Substitutions in an antibody Fv directed at a Pseudomonas DUF3077 protein

A helical surface that mixes aliphatic side chains with amides and carboxylates poses a double problem: a binder must cover the nonpolar groups while compensating the polar ones for the water they lose. The target here, a DUF3077 domain-containing protein from Pseudomonas, presents such a surface. The structures and binding effects described, however plausible, are computed rather than measured.

Target sequence: MVASENISEMTMKKLVPDPPVTDLTYQAAKSQATQVMDILSNTILQYLDAEAPDLRSTLLENMSTQTALLHALLAHIKAQEAQA

Starting Fv: VH: EVQLQESGPSLVKPSQTLSLTCSVTGDTNKIRILSWIRKFPGNKLEYMGYIFKFGFTKYHPSLKSRISITRDTSKNQHYLQLSSVTTEDTATYYCANFSLDYWGEGTLVTVSA VL: DIVLTQSPATLSVTPGDSVSLSCRASQSVEMMLHWYQQKSHESPRLLIKYTDYRASGIPSRFSGSGSGTDFTLSINSVETEDFGMYFCQQAYIFPYTFGGGTKLEIK

Numbering is sequential along each chain and follows no antibody convention. Binder residues carry the prefix VH or VL, and all others belong to the target. Each candidate is compared with its parent, the best design so far. The initial parent has no reliably modelled position on the target.

Candidate 1 tests VH D101I, VL D52S and VL A91S against the target: a predicted wash. Removing acidic groups from CDR-H3 and CDR-L2 while adding a hydroxyl to CDR-L3 leaves the binding mode unresolved, and the parent stays.

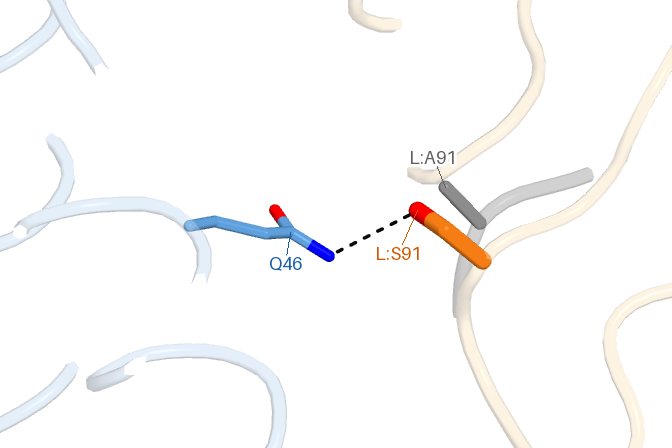
VL A91S and target Q46, with the old side chain in gray, the new one in orange and the target in blue. These views use one predicted model apiece and draw its polar contacts as dashes; the text follows the consensus of the predictions, so the two can differ.

With VH F98R, VL Y53H and VL Y92G introduced in candidate 2, predicted affinity falls. Aromatic surface is lost from CDR-H3, CDR-L2 and CDR-L3, but without a dependable complex no contact can be blamed.

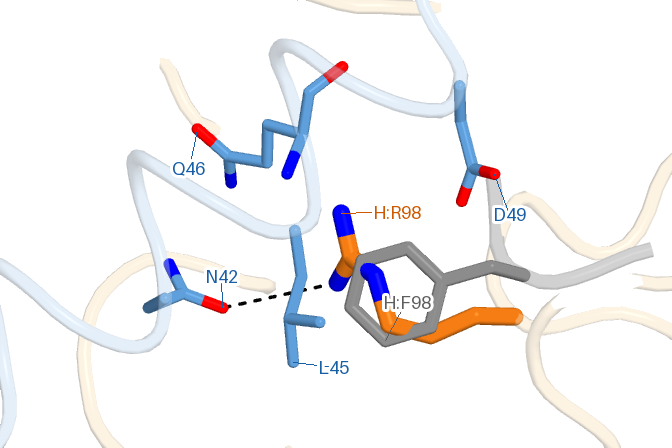
VH F98R with target N42, L45, Q46 and D49.

Candidate 3 carries VH K30Y, VL S28L and VL F94W, and is expected to bind less readily. The added bulk in CDR-H1, CDR-L1 and CDR-L3 yields no settled interface, so the cause is unclear.

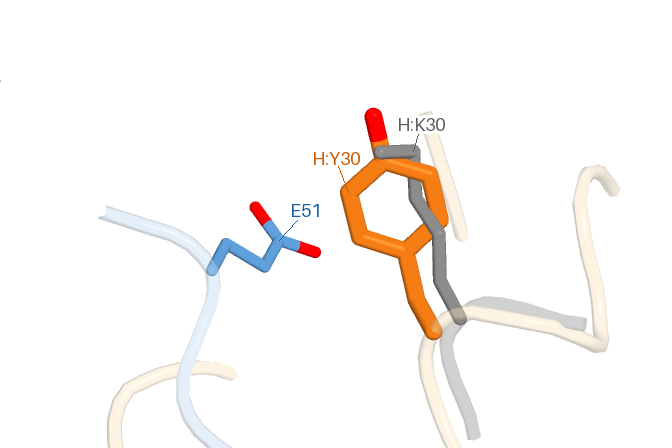
VH K30Y with target E51.

For VH F52K and VL M31F in candidate 4, modelled binding stays about where it was. CDR-H2 trades a ring for a charge and CDR-L1 gains a ring, but placement remains uncertain and neither change is kept.

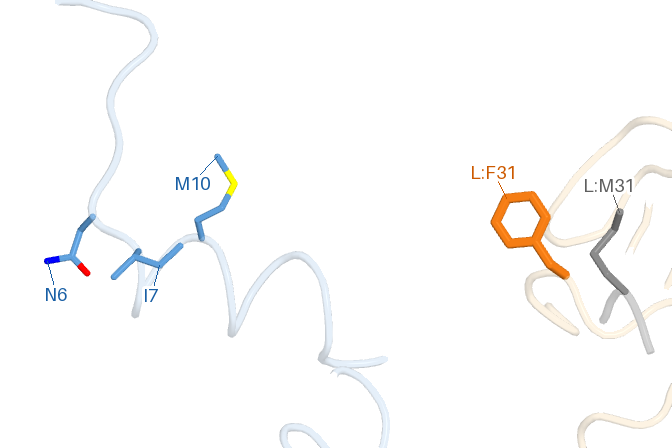
VL M31F with target N6, I7 and M10.

Incorporating VL E30Q and VL D52S in candidate 5 is predicted to alter affinity little. Neutralizing these CDR-L1 and CDR-L2 carboxylates appears insufficient to define an interface.

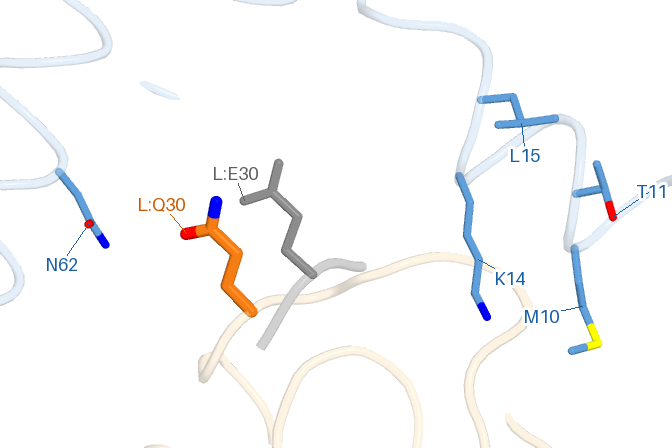
VL E30Q with target M10, T11, K14, L15 and N62.

Candidate 6 brings VH Y102A, VL E30N and VL D52K: a probable wash by prediction. Trimming CDR-H3, neutralizing a CDR-L1 acid and reversing a CDR-L2 charge give no interpretable contacts.

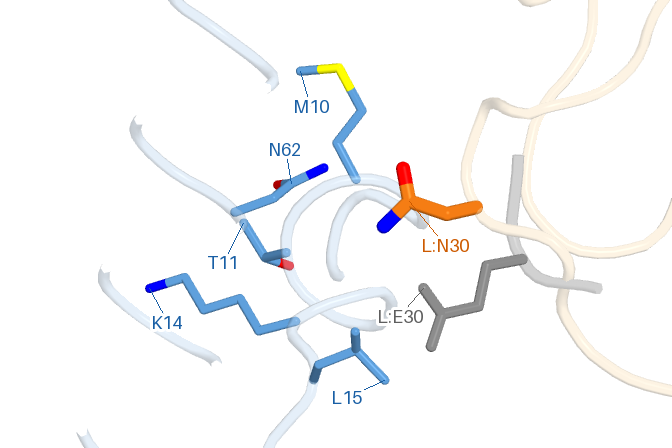
VL E30N with target M10, T11, K14, L15 and N62.

With VL Y50L, VL Y92N and VL I93T in candidate 7, computed affinity drops. CDR-L2 and CDR-L3 lose rings and nonpolar surface, which may matter, although the complex is too uncertain to show how.

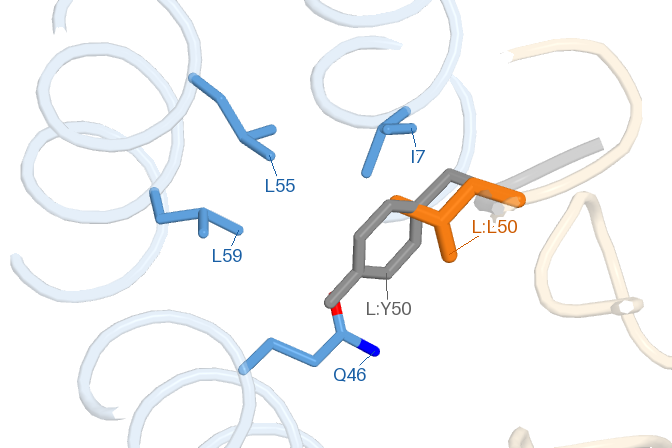
VL Y50L with target I7, Q46, L55 and L59.

Bearing VH F98L and VL Y53H, candidate 8 is predicted to bind much as before. These smaller side chains leave the orientation undetermined, and the starting Fv remains the parent.

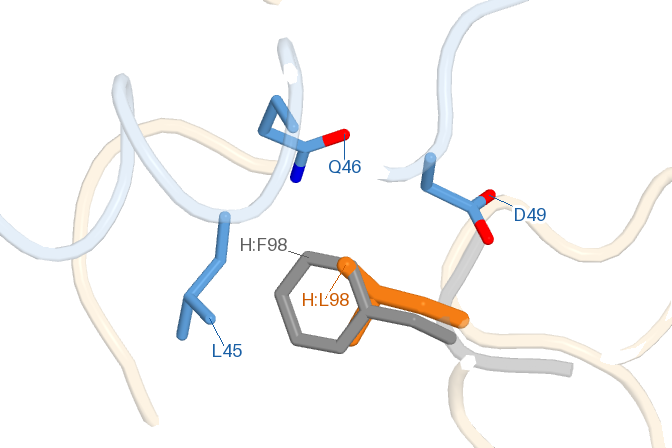
VH F98L with target L45, Q46 and D49.

As for VL E30Q and VL M32Y in candidate 9, predicted binding gets better. A defined complex emerges, with VL Y32 in CDR-L1 hydrogen bonding to target T43 and N62. A phenolic hydroxyl can both donate and accept such bonds, unlike the methionine side chain. VL Q30 makes no persistent contact and brought no evident gain in candidate 5, so the tyrosine is the likelier cause, though it is not tested alone. This candidate becomes the parent.

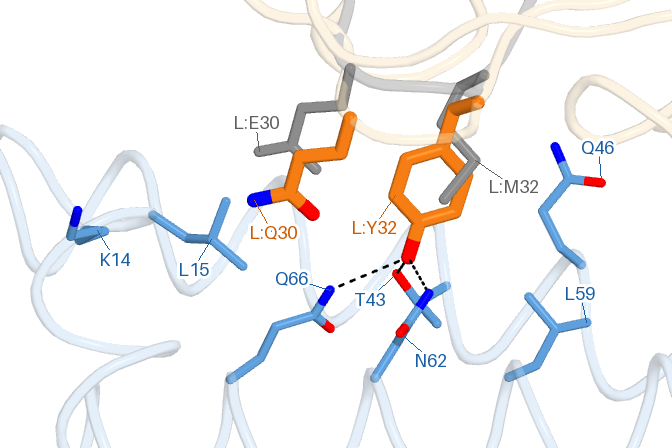
VL M32Y and VL E30Q with target K14, L15, T43, Q46, L59, N62 and Q66.

Incorporating VH Y50M and VL Y50E in candidate 10 is expected to reduce affinity. In the parent, VH Y50 in CDR-H2 rests against target L45, while VL Y50 in CDR-L2 hydrogen bonds to Q46 and covers Q46, L55 and L59. Without these rings the complex is again ill defined. A carboxylate probably suits the leucine patch poorly, but either substitution could contribute, and both are dropped.

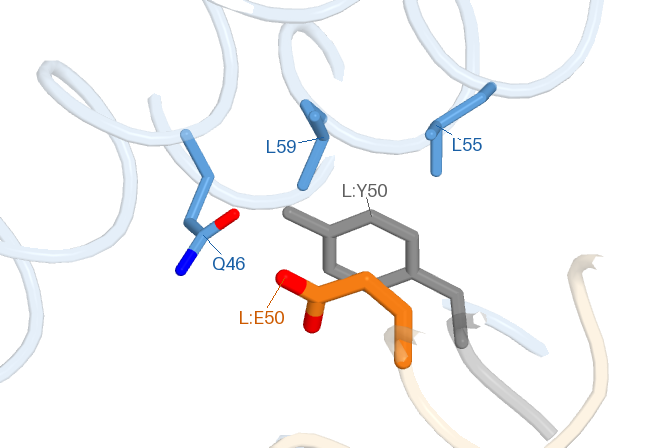
VL Y50E with target Q46, L55 and L59.

Candidate 11 combines VH N29S, VL I93L and VL Y96F: a large predicted improvement. In CDR-L3, VL I93 touches only target I39, whereas leucine, branching farther from the backbone, also reaches Q35 and D38. VL F96 gives up the tyrosine's hydrogen bond to N42 but still lies against it. VH position 29 has no lasting contact in either form.

Elsewhere, hydrogen bonds form from VH N97 to target D49, from VL Y53 to D54 and from the VL F94 backbone to D38, while VL M31 leaves L59. This suggests a better seating of the whole Fv, attributable to no single substitution. All three pass into the new parent.

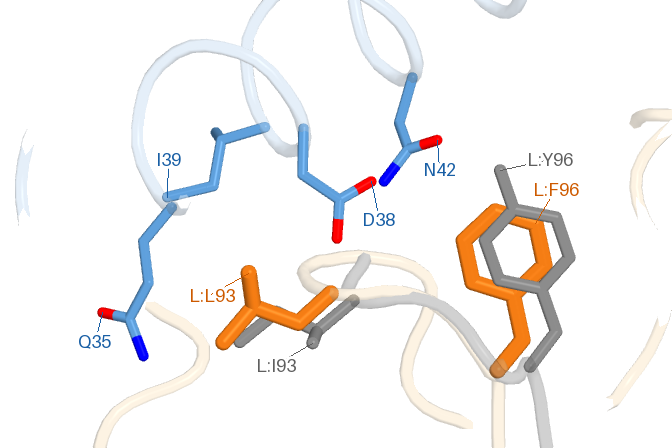
VL I93L and VL Y96F with target Q35, D38, I39 and N42.

With VL Y50N, VL Y53N and VL L93F introduced in candidate 12, predicted affinity falls sharply. VL N50 keeps the hydrogen bond to target Q46 but retains packing only with L55. VL N53 exchanges the bond to D54 for contact with L55, VL F93 loses D38, and VH N97 releases D49. Preserving a polar bond apparently cannot make up for the lost fit, and the parent stands.

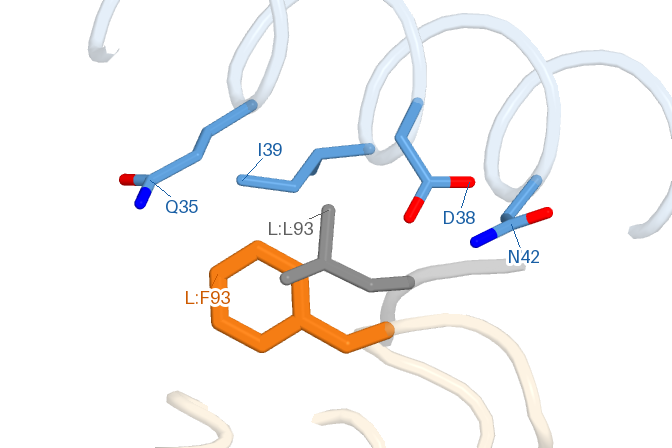
VL L93F with target Q35, D38, I39 and N42.

Candidate 13 carries VH K30Y, VH K58A and VL Y50T, and is modelled to bind far less readily. The salt bridges from VH K30 to target E51 and from VH K58 to D38 disappear: the tyrosine only grazes D49 and E51, and the alanine finds no regular partner. VL T50 keeps L55 but loses Q46 and L59, while VL Y53 shifts its hydrogen bond from D54 to T58. Lost charge pairing and lost aromatic coverage are both plausible causes. Nothing is retained.

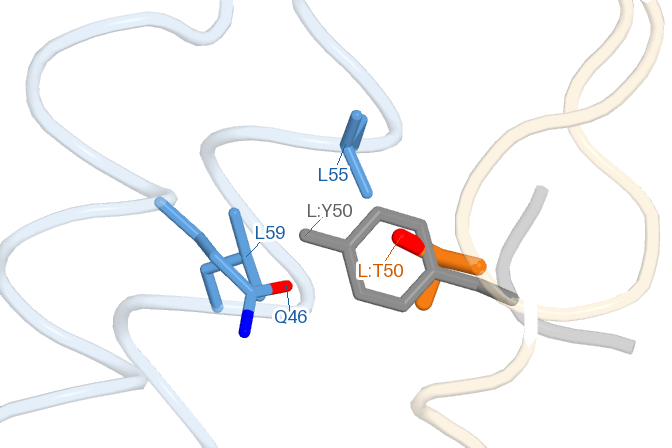
VL Y50T with target Q46, L55 and L59.

When it comes to VH K58R and VL A91S in candidate 14, computed binding improves. In CDR-H2, VH R58 preserves the salt bridge to target D38 and adds a hydrogen bond to N42, as its broad guanidinium group allows. VL S91 keeps the backbone bond to Q46 and adds one through its hydroxyl, and VL Y32 now leans on T43. VL A91S brought no evident gain in candidate 1, so any benefit from it may require an established interface. The pair is carried forward in the new parent.

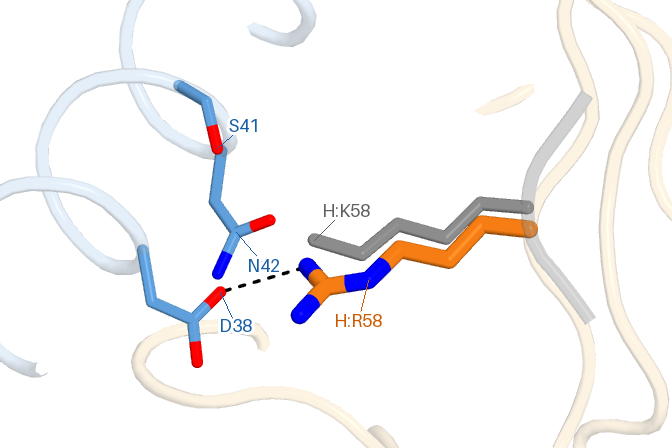
VH K58R with target D38, S41 and N42.

Incorporating VH S99K and VL L93Q in candidate 15 is predicted to reduce affinity greatly. VH S99 in CDR-H3 holds target D49 through both backbone and hydroxyl, whereas lysine merely brushes D49 and E51 despite its complementary charge. VL Q93 gives up the leucine's close fit against Q35, D38 and I39. The links from VH K30 to E51, VH F52 to L48 and VH N97 to D49 also go. Geometry may matter more than charge near D49, and the parent is kept.

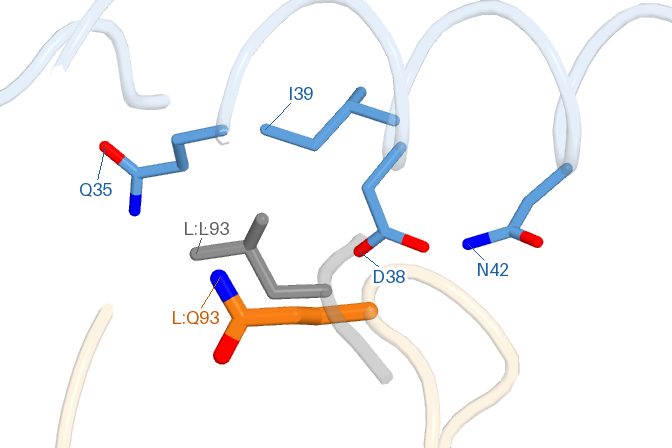
VL L93Q with target Q35, D38, I39 and N42.

Candidate 16 pairs VL Y32A with VL Y92G: a large predicted impairment. Alanine forfeits the hydrogen bonds of VL Y32 to target T43, N62 and Q66, along with its ring contacts to T43 and Q46. Glycine keeps the backbone bond to N42 but no longer covers I39, and VL Y50 loses its bond to Q46 and its contact with L55. New contacts from VL Q30 to L15 and I39, and from VH S99 to Q46, seem not to compensate. Both substitutions are discarded.

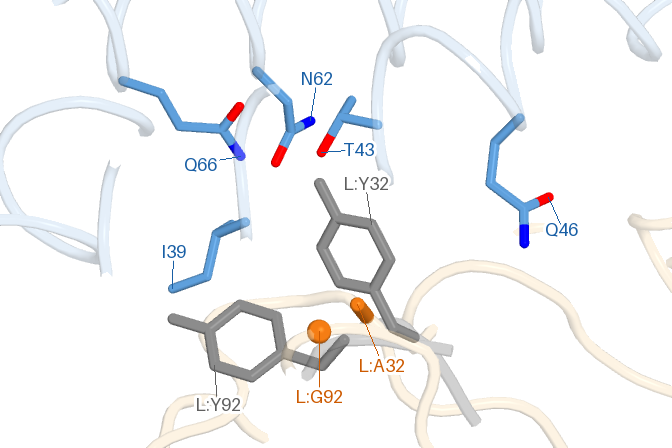
VL Y32A and VL Y92G with target I39, T43, Q46, N62 and Q66.

With VH S99P and VL D52S in candidate 17, modelled affinity declines. Proline has neither a backbone NH nor a hydroxyl, and it sits against target D49 without the serine's hydrogen bonds. VH N97 also loses D49, and VH F98 loses L45. VL position 52 has no stable contact before or after, so the proline is the more likely cause. The parent is unchanged.

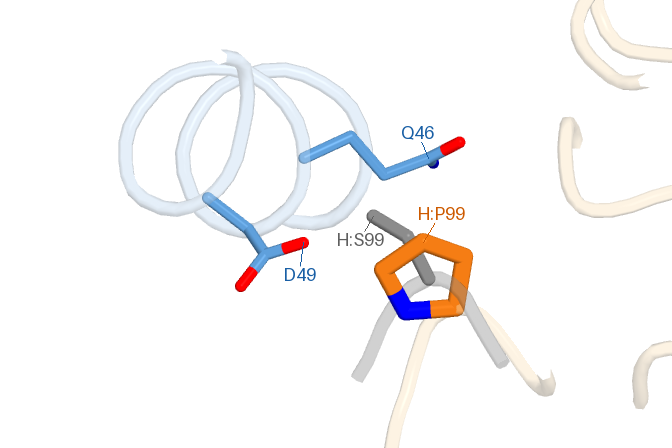
VH S99P with target Q46 and D49.

Bearing VH R32M, VH F98W and VL Y92Q, candidate 18 is expected to bind far less readily. Methionine cannot make the hydrogen bond that VH R32 in CDR-H1 donates to the target L48 backbone. VH W98 still covers L45 and Q46, but now presses on D49 without a backbone bond to it, and the bonds from VH N97 and the VH S99 backbone to D49 vanish too. VL Q92 preserves the contacts with I39 and N42. The contacts thus point toward the VH changes, perhaps through crowding by the larger ring, though no substitution is isolated.

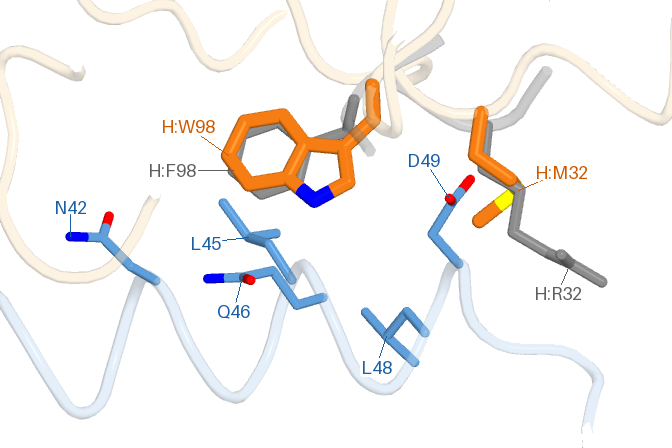
VH F98W and VH R32M with target N42, L45, Q46, L48 and D49.

Candidate 14 is the best design overall, with a confidently modelled interface and far better predicted binding than the starting Fv. It carries VH N29S, VH K58R, VL E30Q, VL M32Y, VL A91S, VL I93L and VL Y96F.

Final Fv: VH: EVQLQESGPSLVKPSQTLSLTCSVTGDTSKIRILSWIRKFPGNKLEYMGYIFKFGFTRYHPSLKSRISITRDTSKNQHYLQLSSVTTEDTATYYCANFSLDYWGEGTLVTVSA VL: DIVLTQSPATLSVTPGDSVSLSCRASQSVQMYLHWYQQKSHESPRLLIKYTDYRASGIPSRFSGSGSGTDFTLSINSVETEDFGMYFCQQSYLFPFTFGGGTKLEIK

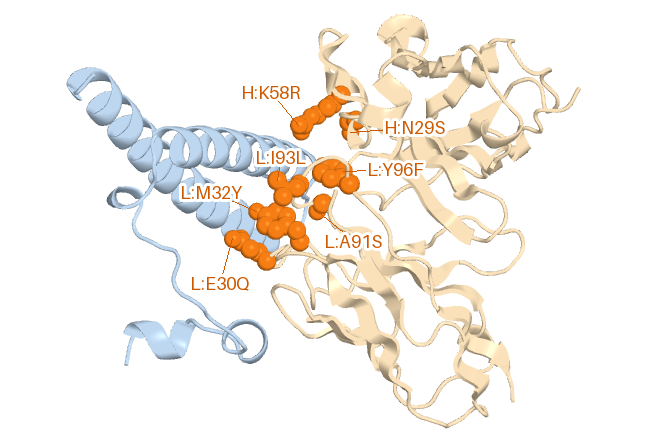
The whole final complex, with the target in pale blue, the binder in pale orange and side chains that differ from the start as orange spheres.

Because the substitutions come in groups, preferences at single positions remain inferences. The predictions favor tyrosines where polar and nonpolar target groups meet: VL Y32 at T43, N62 and Q66, and VL Y50 across Q46, L55 and L59, supported by VL Y53 at D54 and VL Y92 at I39. They favor a leucine at VL 93 against Q35, D38 and I39, with VL F96 against N42 and a small hydroxyl at VL 91 facing Q46. Rings at VH 50, VH 52 and VH 98 cover target L45. Basic side chains suit VH 30 opposite E51, VH 32 at the L48 backbone and VH 58, where arginine spans D38 and N42. Target D49 appears instead to want neutral hydrogen bond donors, supplied by VH N97, VH S99 and the CDR-H3 backbone.

The predictions disfavor designs that shrink VL Y32, VL Y50 or VL Y92, strip the basic VH residues, put a polar or aromatic side chain at VL 93, or disturb the loop around target D49 with tryptophan at VH 98 or with lysine or proline at VH 99.